# Reshaping a minibinder for the UmuC domain of DNA polymerase IV

The target, the UmuC domain of Bacillus anthracis DNA polymerase IV: ILHVDMNCFFASVEIAHDSSLQGKPLAVAGNEKERKGIIITCSYEAREYGIRTTMPLWEAKRLCPQLIVRRPNFTLYREASFQMFQILSRFTEKIQPVSIDEGYLDITDCYALGSPLEIAKMIQQALLTELQLPCSIGIAPNLFLAKTASDMKKPLGITVLRKRDIPEMIWPLPVGAMHGIG

The starting minibinder, 65 residues long: NHVITRLDVDQLLGRTMNRLLDFIEGRLLERLERGEISQGTVRNFREIRQEFADFYVELEAEARQ

A model of the two together, with the target as the first chain:
Amino acid sequence: ILHVDMNCFFASVEIAHDSSLQGKPLAVAGNEKERKGIIITCSYEAREYGIRTTMPLWEAKRLCPQLIVRRPNFTLYREASFQMFQILSRFTEKIQPVSIDEGYLDITDCYALGSPLEIAKMIQQALLTELQLPCSIGIAPNLFLAKTASDMKKPLGITVLRKRDIPEMIWPLPVGAMHGIG
Amino acid sequence: NHVITRLDVDQLLGRTMNRLLDFIEGRLLERLERGEISQGTVRNFREIRQEFADFYVELEAEARQ
Repeated sequence: ILHVDMNCFFASVEIAHDSSLQGKPLAVAGNEKERKGIIITCSYEAREYGIRTTMPLWEAKRLCPQLIVRRPNFTLYREASFQMFQILSRFTEKIQPVSIDEGYLDITDCYALGSPLEIAKMIQQALLTELQLPCSIGIAPNLFLAKTASDMKKPLGITVLRKRDIPEMIWPLPVGAMHGIG
Repeated sequence: NHVITRLDVDQLLGRTMNRLLDFIEGRLLERLERGEISQGTVRNFREIRQEFADFYVELEAEARQ
């Protein structure tokens, strides 16, 4: 099983659409007005200033006065998501969409394409070159471990988890802390 | 084993946004309880949620044609 999870999806789509945003701190907020806006998602550059989802825009602007702010462009996001799933479908028909920016792939019958790791690399490269969108991929024997694996290395991570790795990884974490955000 | 359609993506968008907005509102309510933000901040976010809900209703109406 692969779990493909796009990195900072809304922000990454904005950067792909407007390359002048590359390398800059960017946030997508529901309202651009500083006193009203709330951060929906932000680029990794913005996260370096301590900016995060849920933060009021006035607080984010104090941490990073140069923060670039955009309203959500859902037309771009829905098109990018559709193109992402079209790319994934080139590798297998066994796709389970989870959200606009993530899905599971069952690749058990795809041995002719390569190893699970080789297939994951091909997917990550295809999304990056064709859509300019980074993703993290988890490789595991089941859905739960695949999702856990994809969360462990971001951005552009590829992580393999096996059932025996569970005790050595982050087992004491509350279940709610692992499931909140898609 | 199905071809993912544009309608499927639109439904995913709606579910994705609802989960994200619920998460954000929950975190804002926690901060309000701790005195870190005002009720005005929560009301501003609820206005944002309403604007998104209105937009999504329009999007679904277009897709039904």

The binder has a short N-terminal loop and two helices. The loop lies on target F85, I95 and P97. Helix 1 runs from target R78 and F82, past the strand and loop spanning V98 to I100, to I40 and T54. Helix 2 meets target F74 and the loop from G30 to I38.

All structures here are modelled, and every effect on binding is a computed judgement of the interface, not a measurement. Each mutant is compared with the parent sequence, meaning the best design up to that point. Substitutions always refer to the binder.

## The N-terminal loop and the length of helix 1

What does I4P+L13F do, given that I4 rests on target F85, I95 and P97, and L13 on target F74 and I100?

Prediction: The mutant is expected to be a stronger binder and becomes the parent sequence. P4 keeps the same neighbours, while F13 also reaches target Y77 and R78. Proline may stiffen the loop and the aromatic ring may fill its space more fully, but their contributions cannot be separated.

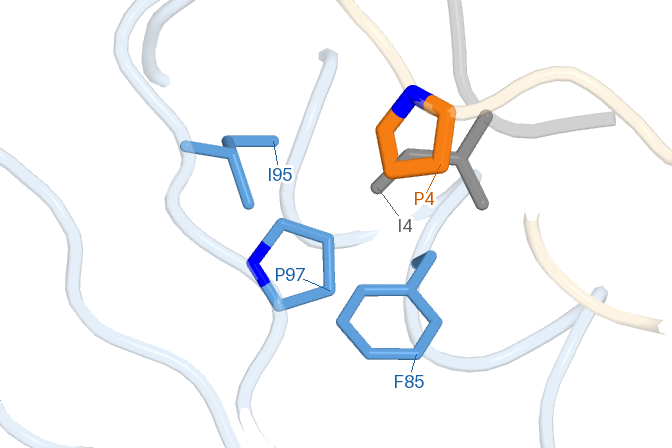
I4P, with the old side chain in gray, the new one in orange, and target F85, I95 and P97 in blue. Here and below, any dashes link polar atoms that lie close in one sampled model; the text follows the consensus of the predictions, so the two can differ.

Binder L20 touches target I181, and binder E58 has no lasting partner. What follows from L20R+E58R?

Prediction: Binding is expected to stay about the same, so the parent sequence stands. R20 forms a salt bridge with target D101, and R58 remains unengaged. Binder M17 loses target F74, one of several packing losses that may offset the new charge pair.

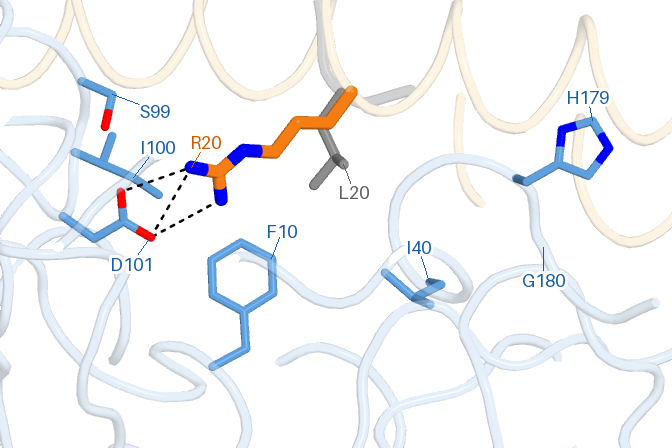
L20R among target F10, I40, I100 and D101.

How does R6L+T41S fare, when R6 pairs with target E79 beside F82 and the positive R78, and T41 leans on target I38?

Prediction: This should be a comparable binder, and it is not kept. L6 lies against target R78 and F82, while S41 only grazes target K36 and I38. Leucine removes an attraction and a repulsion together, which may roughly cancel.

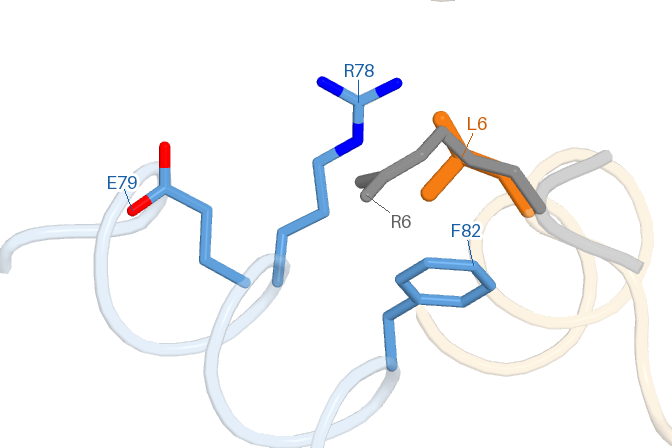
R6L beside target R78, E79 and F82.

Binder I24 nestles against target I40, T53 and T54, and binder E62 forms a salt bridge with target R78. What about I24N+E62Y?

Prediction: A far weaker binder is expected, and the mutant is dropped. N24 retains only target T54, and Y62 finds no stable partner. Placing a polar amide on a hydrophobic patch and removing a salt bridge are both plausible costs.

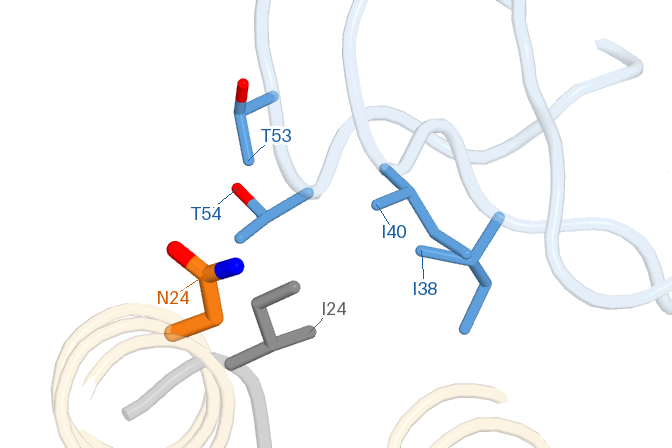
I24N with target I38, I40, T53 and T54.

What happens with T16D, where the threonine sits against target S99 and I100?

Prediction: The mutant is expected to be a slightly stronger binder, and T16D is carried forward. D16 keeps both neighbours, reaches target I181 and hydrogen-bonds to the backbone of target I100. A carboxylate is a good acceptor for a backbone NH, which may explain the small gain.

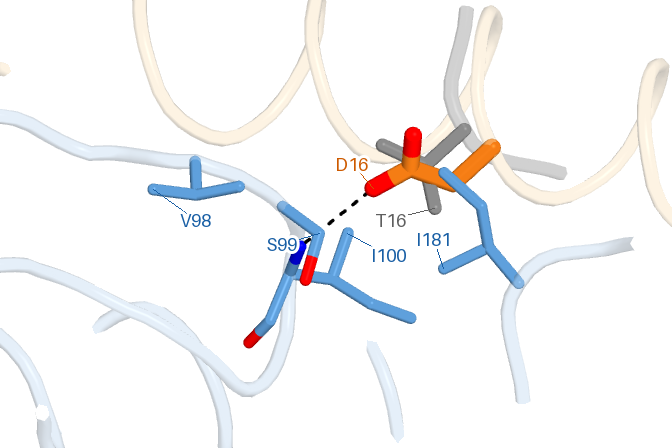
T16D alongside target V98, S99, I100 and I181.

## The target's K36 loop and the charges at R78 and D101

Binder N44 lies against target N31 and K36. Does N44D alter binding?

Prediction: Little change is expected, and the parent sequence stays. D44 still touches target K36 and gains a hydrogen bond to the backbone of target N31. It also sits near the negative target E34, so repulsion may cancel the benefit.

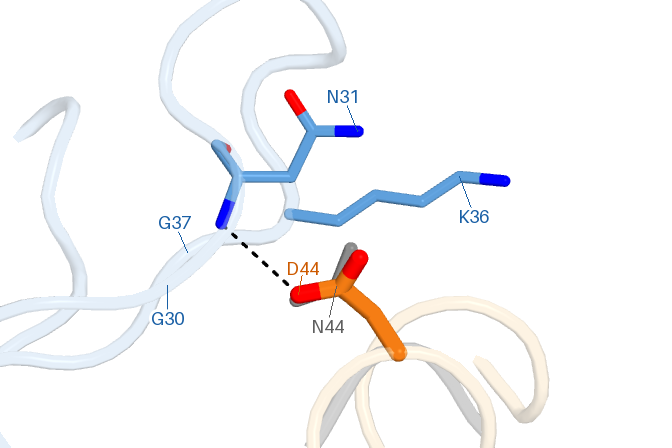
N44D next to target G30, N31, K36 and G37.

Binder D10 pairs with target R78, L20 brushes target F10, I40 and I181, and F55 covers target F74, T75 and R78. What comes of D10T+L20R+F55T?

Prediction: The result is expected to be a stronger binder, and all three substitutions enter the parent sequence. T10 hydrogen-bonds to target R78, and R20 lies along target I100 while pairing with D101. T55 makes only faint contact, and binder L59 now reaches target T75. Arginine may help balance the neighbouring negative charges of binder D16 and target D101, though no single substitution can be credited.

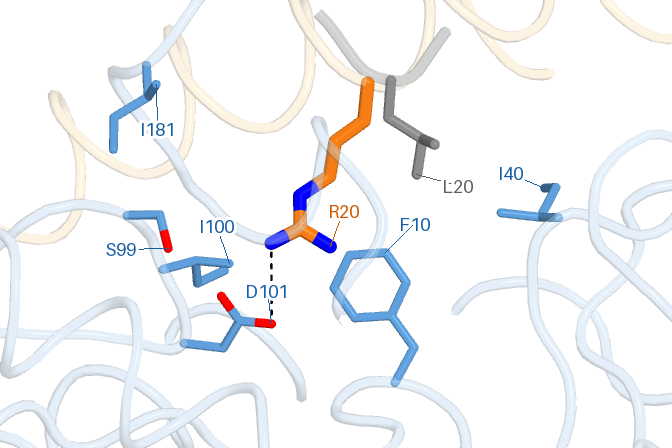
L20R surrounded by target I40, S99, I100, D101 and I181.

What does R6L do alone in this background, with R6 still near target R78, E79 and F82?

Prediction: Expected binding is essentially unchanged, so R6 remains. Leucine again gives up the salt bridge to target E79 and settles on R78 and F82, apparently a nearly even trade.

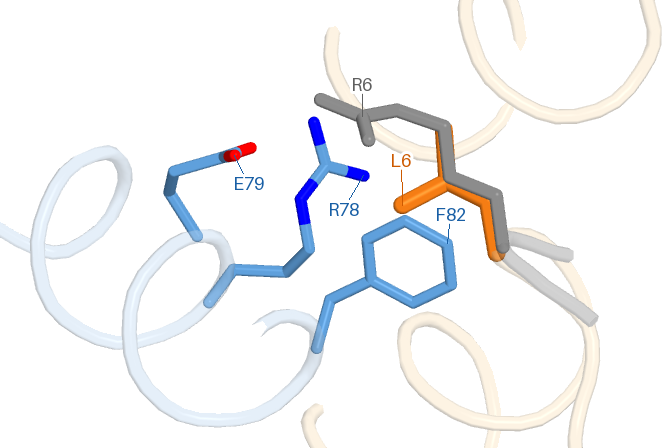
R6L facing target R78, E79 and F82.

## Along helix 2

Binder I48 only skims target G30, I40, R71, P72 and F74. How does I48S compare?

Prediction: The mutant should bind about as well as the parent sequence, which is retained. S48 lightly touches target G30 and N31. The isoleucine is loosely engaged in this background, so shortening it probably sacrifices little.

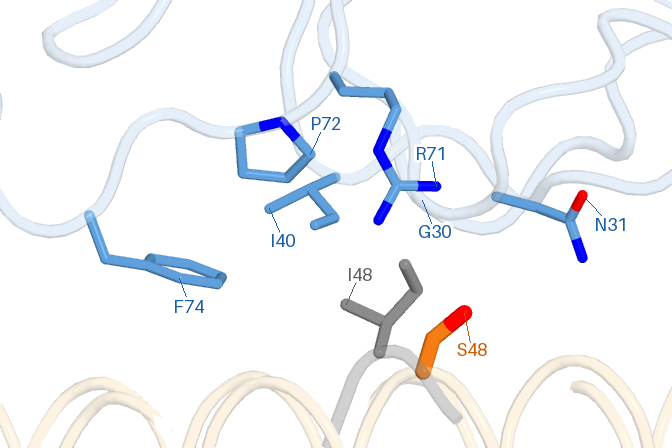
I48S near target G30, N31, I40 and F74.

What is the effect of H2L+T41R+R43E, where H2 grazes target E93 and I95, T41 touches target I38, and R43 approaches the positive target K36?

Prediction: Neither a stronger nor a weaker binder is expected, and nothing is kept. L2 remains marginal and E43 has no regular partner. R41 spreads across the target loop, hydrogen-bonding to the backbone of E34, R35 and G37. Binder I24 meanwhile loses target I40 and T54, so the new bonds may come at the expense of nearby packing.

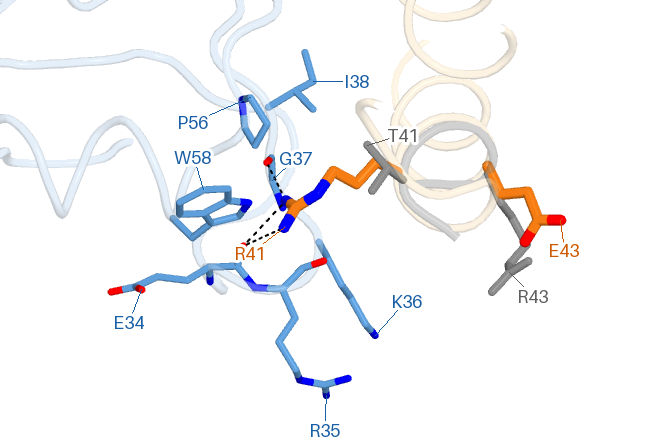
T41R+R43E with target E34, R35, K36, G37, I38 and P56.

Binder T55 makes only glancing contact with target F74 and T75. What does T55L bring?

Prediction: A slightly weaker binder is expected, so threonine stays. L55 rests on target F74, but binder L59 loses target T75. The larger side chain may disturb how this end of the helix settles.

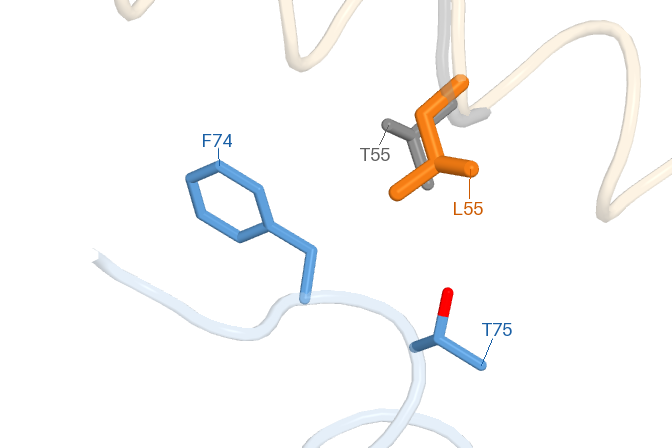
T55L beside target F74 and T75.

## Around the target helix from F74 to F85

Binder P4 sits on target F85, I95 and P97, T10 hydrogen-bonds to target R78, and T55 skims target F74 and T75. How does P4I+T10D+T55N fare?

Prediction: This mutant is expected to be a far weaker binder and is set aside. I4 has the same partners as proline, D10 forms a salt bridge with target R78, and N55 scarcely reaches target F74. These contacts do not explain so large a drop. Binder V3 loses target S89 and E93, which may point to a shifted N-terminal loop.

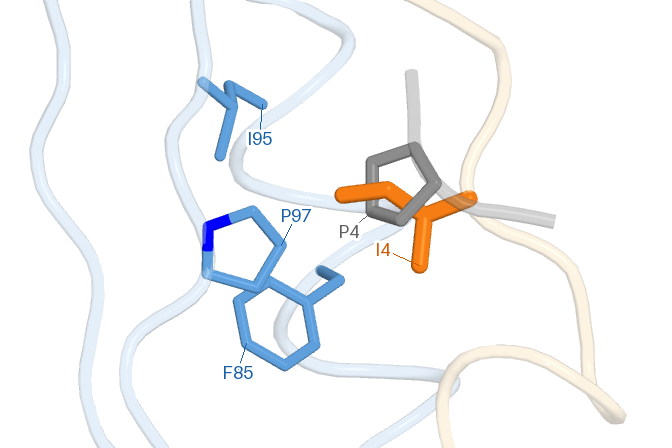
P4I against target F85, I95 and P97.

What about F13L+R31M, when F13 contacts target F74, Y77, R78 and I100, and R31 hydrogen-bonds to target T54 near the positive R52?

Prediction: Weaker binding is expected, and the parent sequence stands. L13 loses target Y77 and R78, while M31 trades the hydrogen bonds for contact with target P56. The result fits a preference for a ring at position 13, but the lost bonds could matter too.

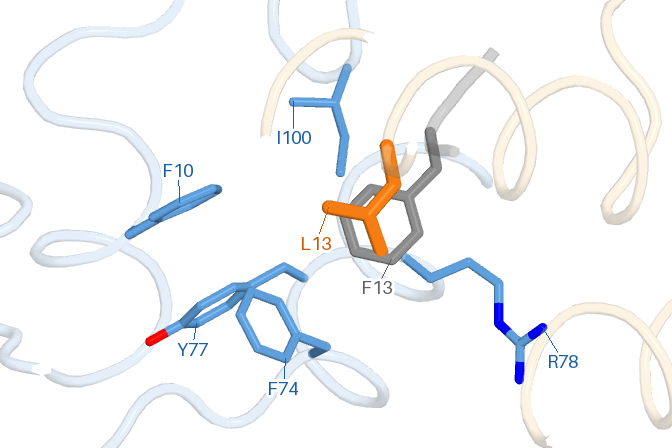
F13L among target F10, F74, Y77, R78 and I100.

Binder R6 still lies by target R78, E79 and F82, and N44 touches target K36. What happens with R6L+N44D?

Prediction: Together they are expected to give a slightly stronger binder, which becomes the parent sequence. L6 rests on target R78 and F82, and D44 bonds to the backbone of target N31 while touching K36. Each was neutral alone in earlier backgrounds, so small benefits may be adding up.

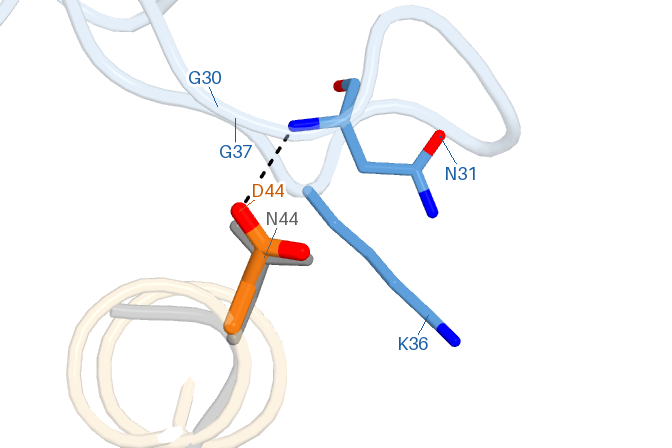
N44D by target G30, N31, K36 and G37.

Binder L12 lies on target P97, V98 and S99, I48 on target I40 and F74, and F52 on target F74. What does L12Q+I48Y+F52W do?

Prediction: Expected binding is far weaker, and the mutant is discarded. Q12 bonds to the backbone of target V98 but leaves P97, Y48 exchanges target F74 for G30, and W52 stays on target F74. Binder D16 also loses its bond to target I100. Added polarity on the strand, added bulk on helix 2, or both may spoil the fit.

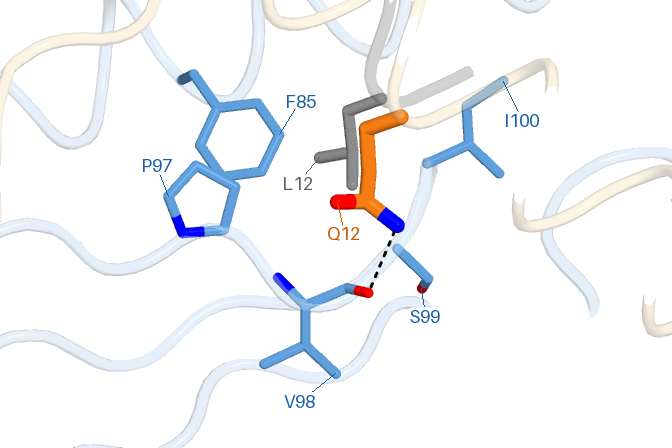
L12Q with target F85, P97, V98, S99 and I100.

## The target's K36 loop and the edges of the site

How does D44S+F52V compare, given that D44 engages target N31 and K36, and F52 rests on target F74?

Prediction: The mutant is expected to be a weaker binder and is not adopted. S44 hydrogen-bonds to target N31 but leaves K36. V52 still touches target F74, though valine probably covers that ring less fully. Either substitution could contribute.

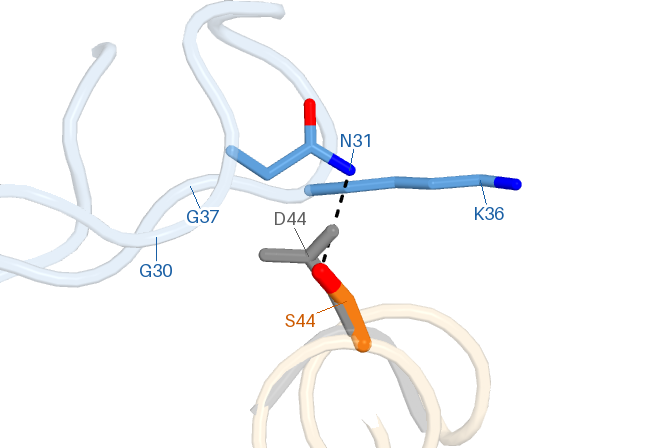
D44S near target G30, N31, K36 and G37.

Binder L6 leans on target R78 and F82, and D44 bonds to the backbone of target N31. What follows from L6R+D44S?

Prediction: A similar binder is expected, leaving the parent sequence in place. R6 regains the salt bridge to target E79 along with its closeness to R78, and S44 bonds to target N31. Serine is tolerated here, which suggests, without isolating it, that F52V is the larger cost in the previous mutant.

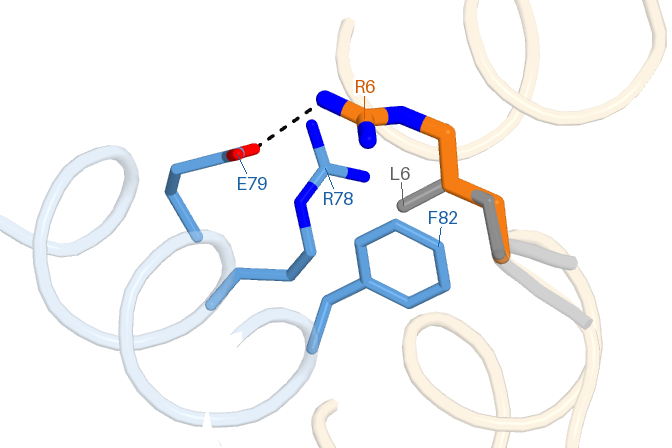
L6R beside target R78, E79 and F82.

Does T41S matter, now that T41 touches target K36 and hydrogen-bonds to its backbone?

Prediction: No appreciable change in binding is expected, and T41 is retained. Serine makes the same contacts, so threonine's extra methyl group seems to add little.

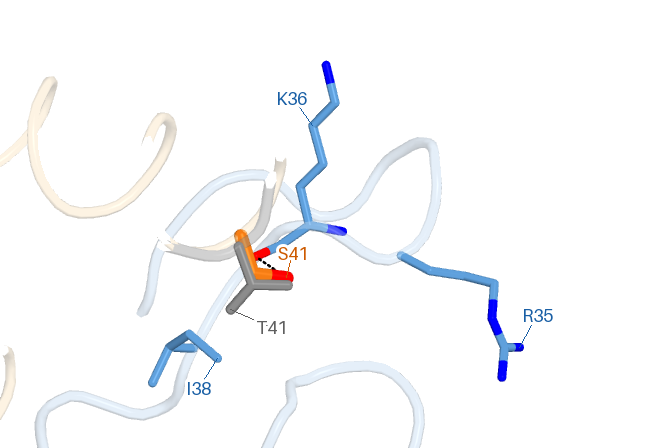
T41S next to target R35, K36 and I38.

Binder N1 touches target K94, and L59 lies on target T75 and R78. What is the effect of N1I+L59Q?

Prediction: This is expected to be a weaker binder, so neither substitution is kept. I1 adds contact with target I95. Q59 makes backbone-mediated hydrogen bonds with target F74 and R78 but loses T75. Those bonds may not repay the cost of taking an amide out of water, although N1I cannot be ruled out.

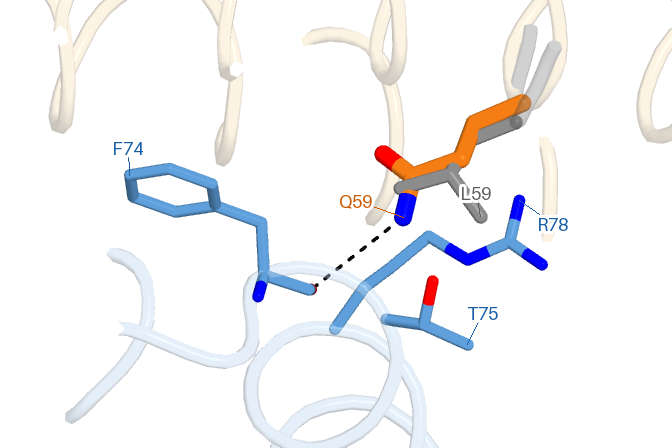
L59Q with target F74, T75 and R78.

## The whole interface

The best design overall carries I4P+R6L+D10T+L13F+T16D+L20R+N44D+F55T and is expected to be a far stronger binder than the start, with a confidently predicted interface.

Its sequence: NHVPTLLDVTQLFGRDMNRRLDFIEGRLLERLERGEISQGTVRDFREIRQEFADTYVELEAEARQ

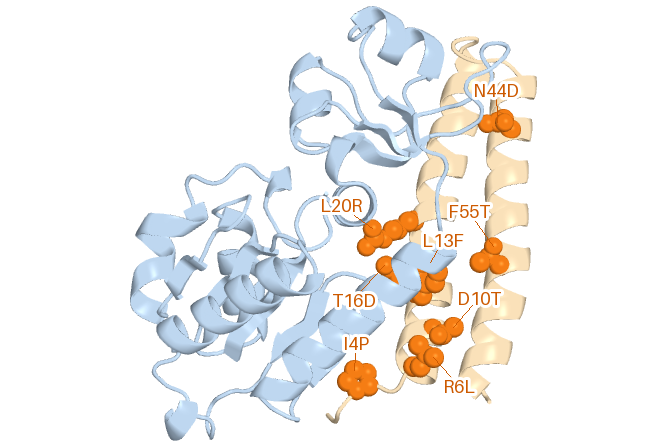
The final complex, with the target in pale blue, the binder in pale orange and the side chains that differ from the start as orange spheres.

What does this target want from a binder?

The predictions favor a hydrophobic core around target F74 and I100, built from aromatic F13 and F52 with M17 alongside. Nonpolar binder residues extend it: P4 on target F85, I95 and P97, L12 on the target strand, I24 on target I40, and L59 on target T75. Most of this evidence comes from combined substitutions, so the pattern is firmer than any single assignment.

Around that core, they favor well-placed polar groups. An aspartate at binder position 16, bonding to the backbone of target I100, gives a slight predicted gain by itself. R20 facing target D101, T10 facing target R78 and a small T55 are favored as a set, and L6 with D44 slightly as a pair. Binder position 41 tolerates short or long polar side chains, and position 48 tolerates serine.

The predictions argue against combinations that put polar amides at binder positions 12, 24 or 59, shrink the rings at 13 or 52, enlarge 48 and 52 together, or remove the salt bridge from E62 to target R78. They also disfavor P4I+T10D+T55N strongly and leucine at 55 slightly. An extra hydrogen bond or salt bridge is seldom expected to help when it costs existing hydrophobic packing.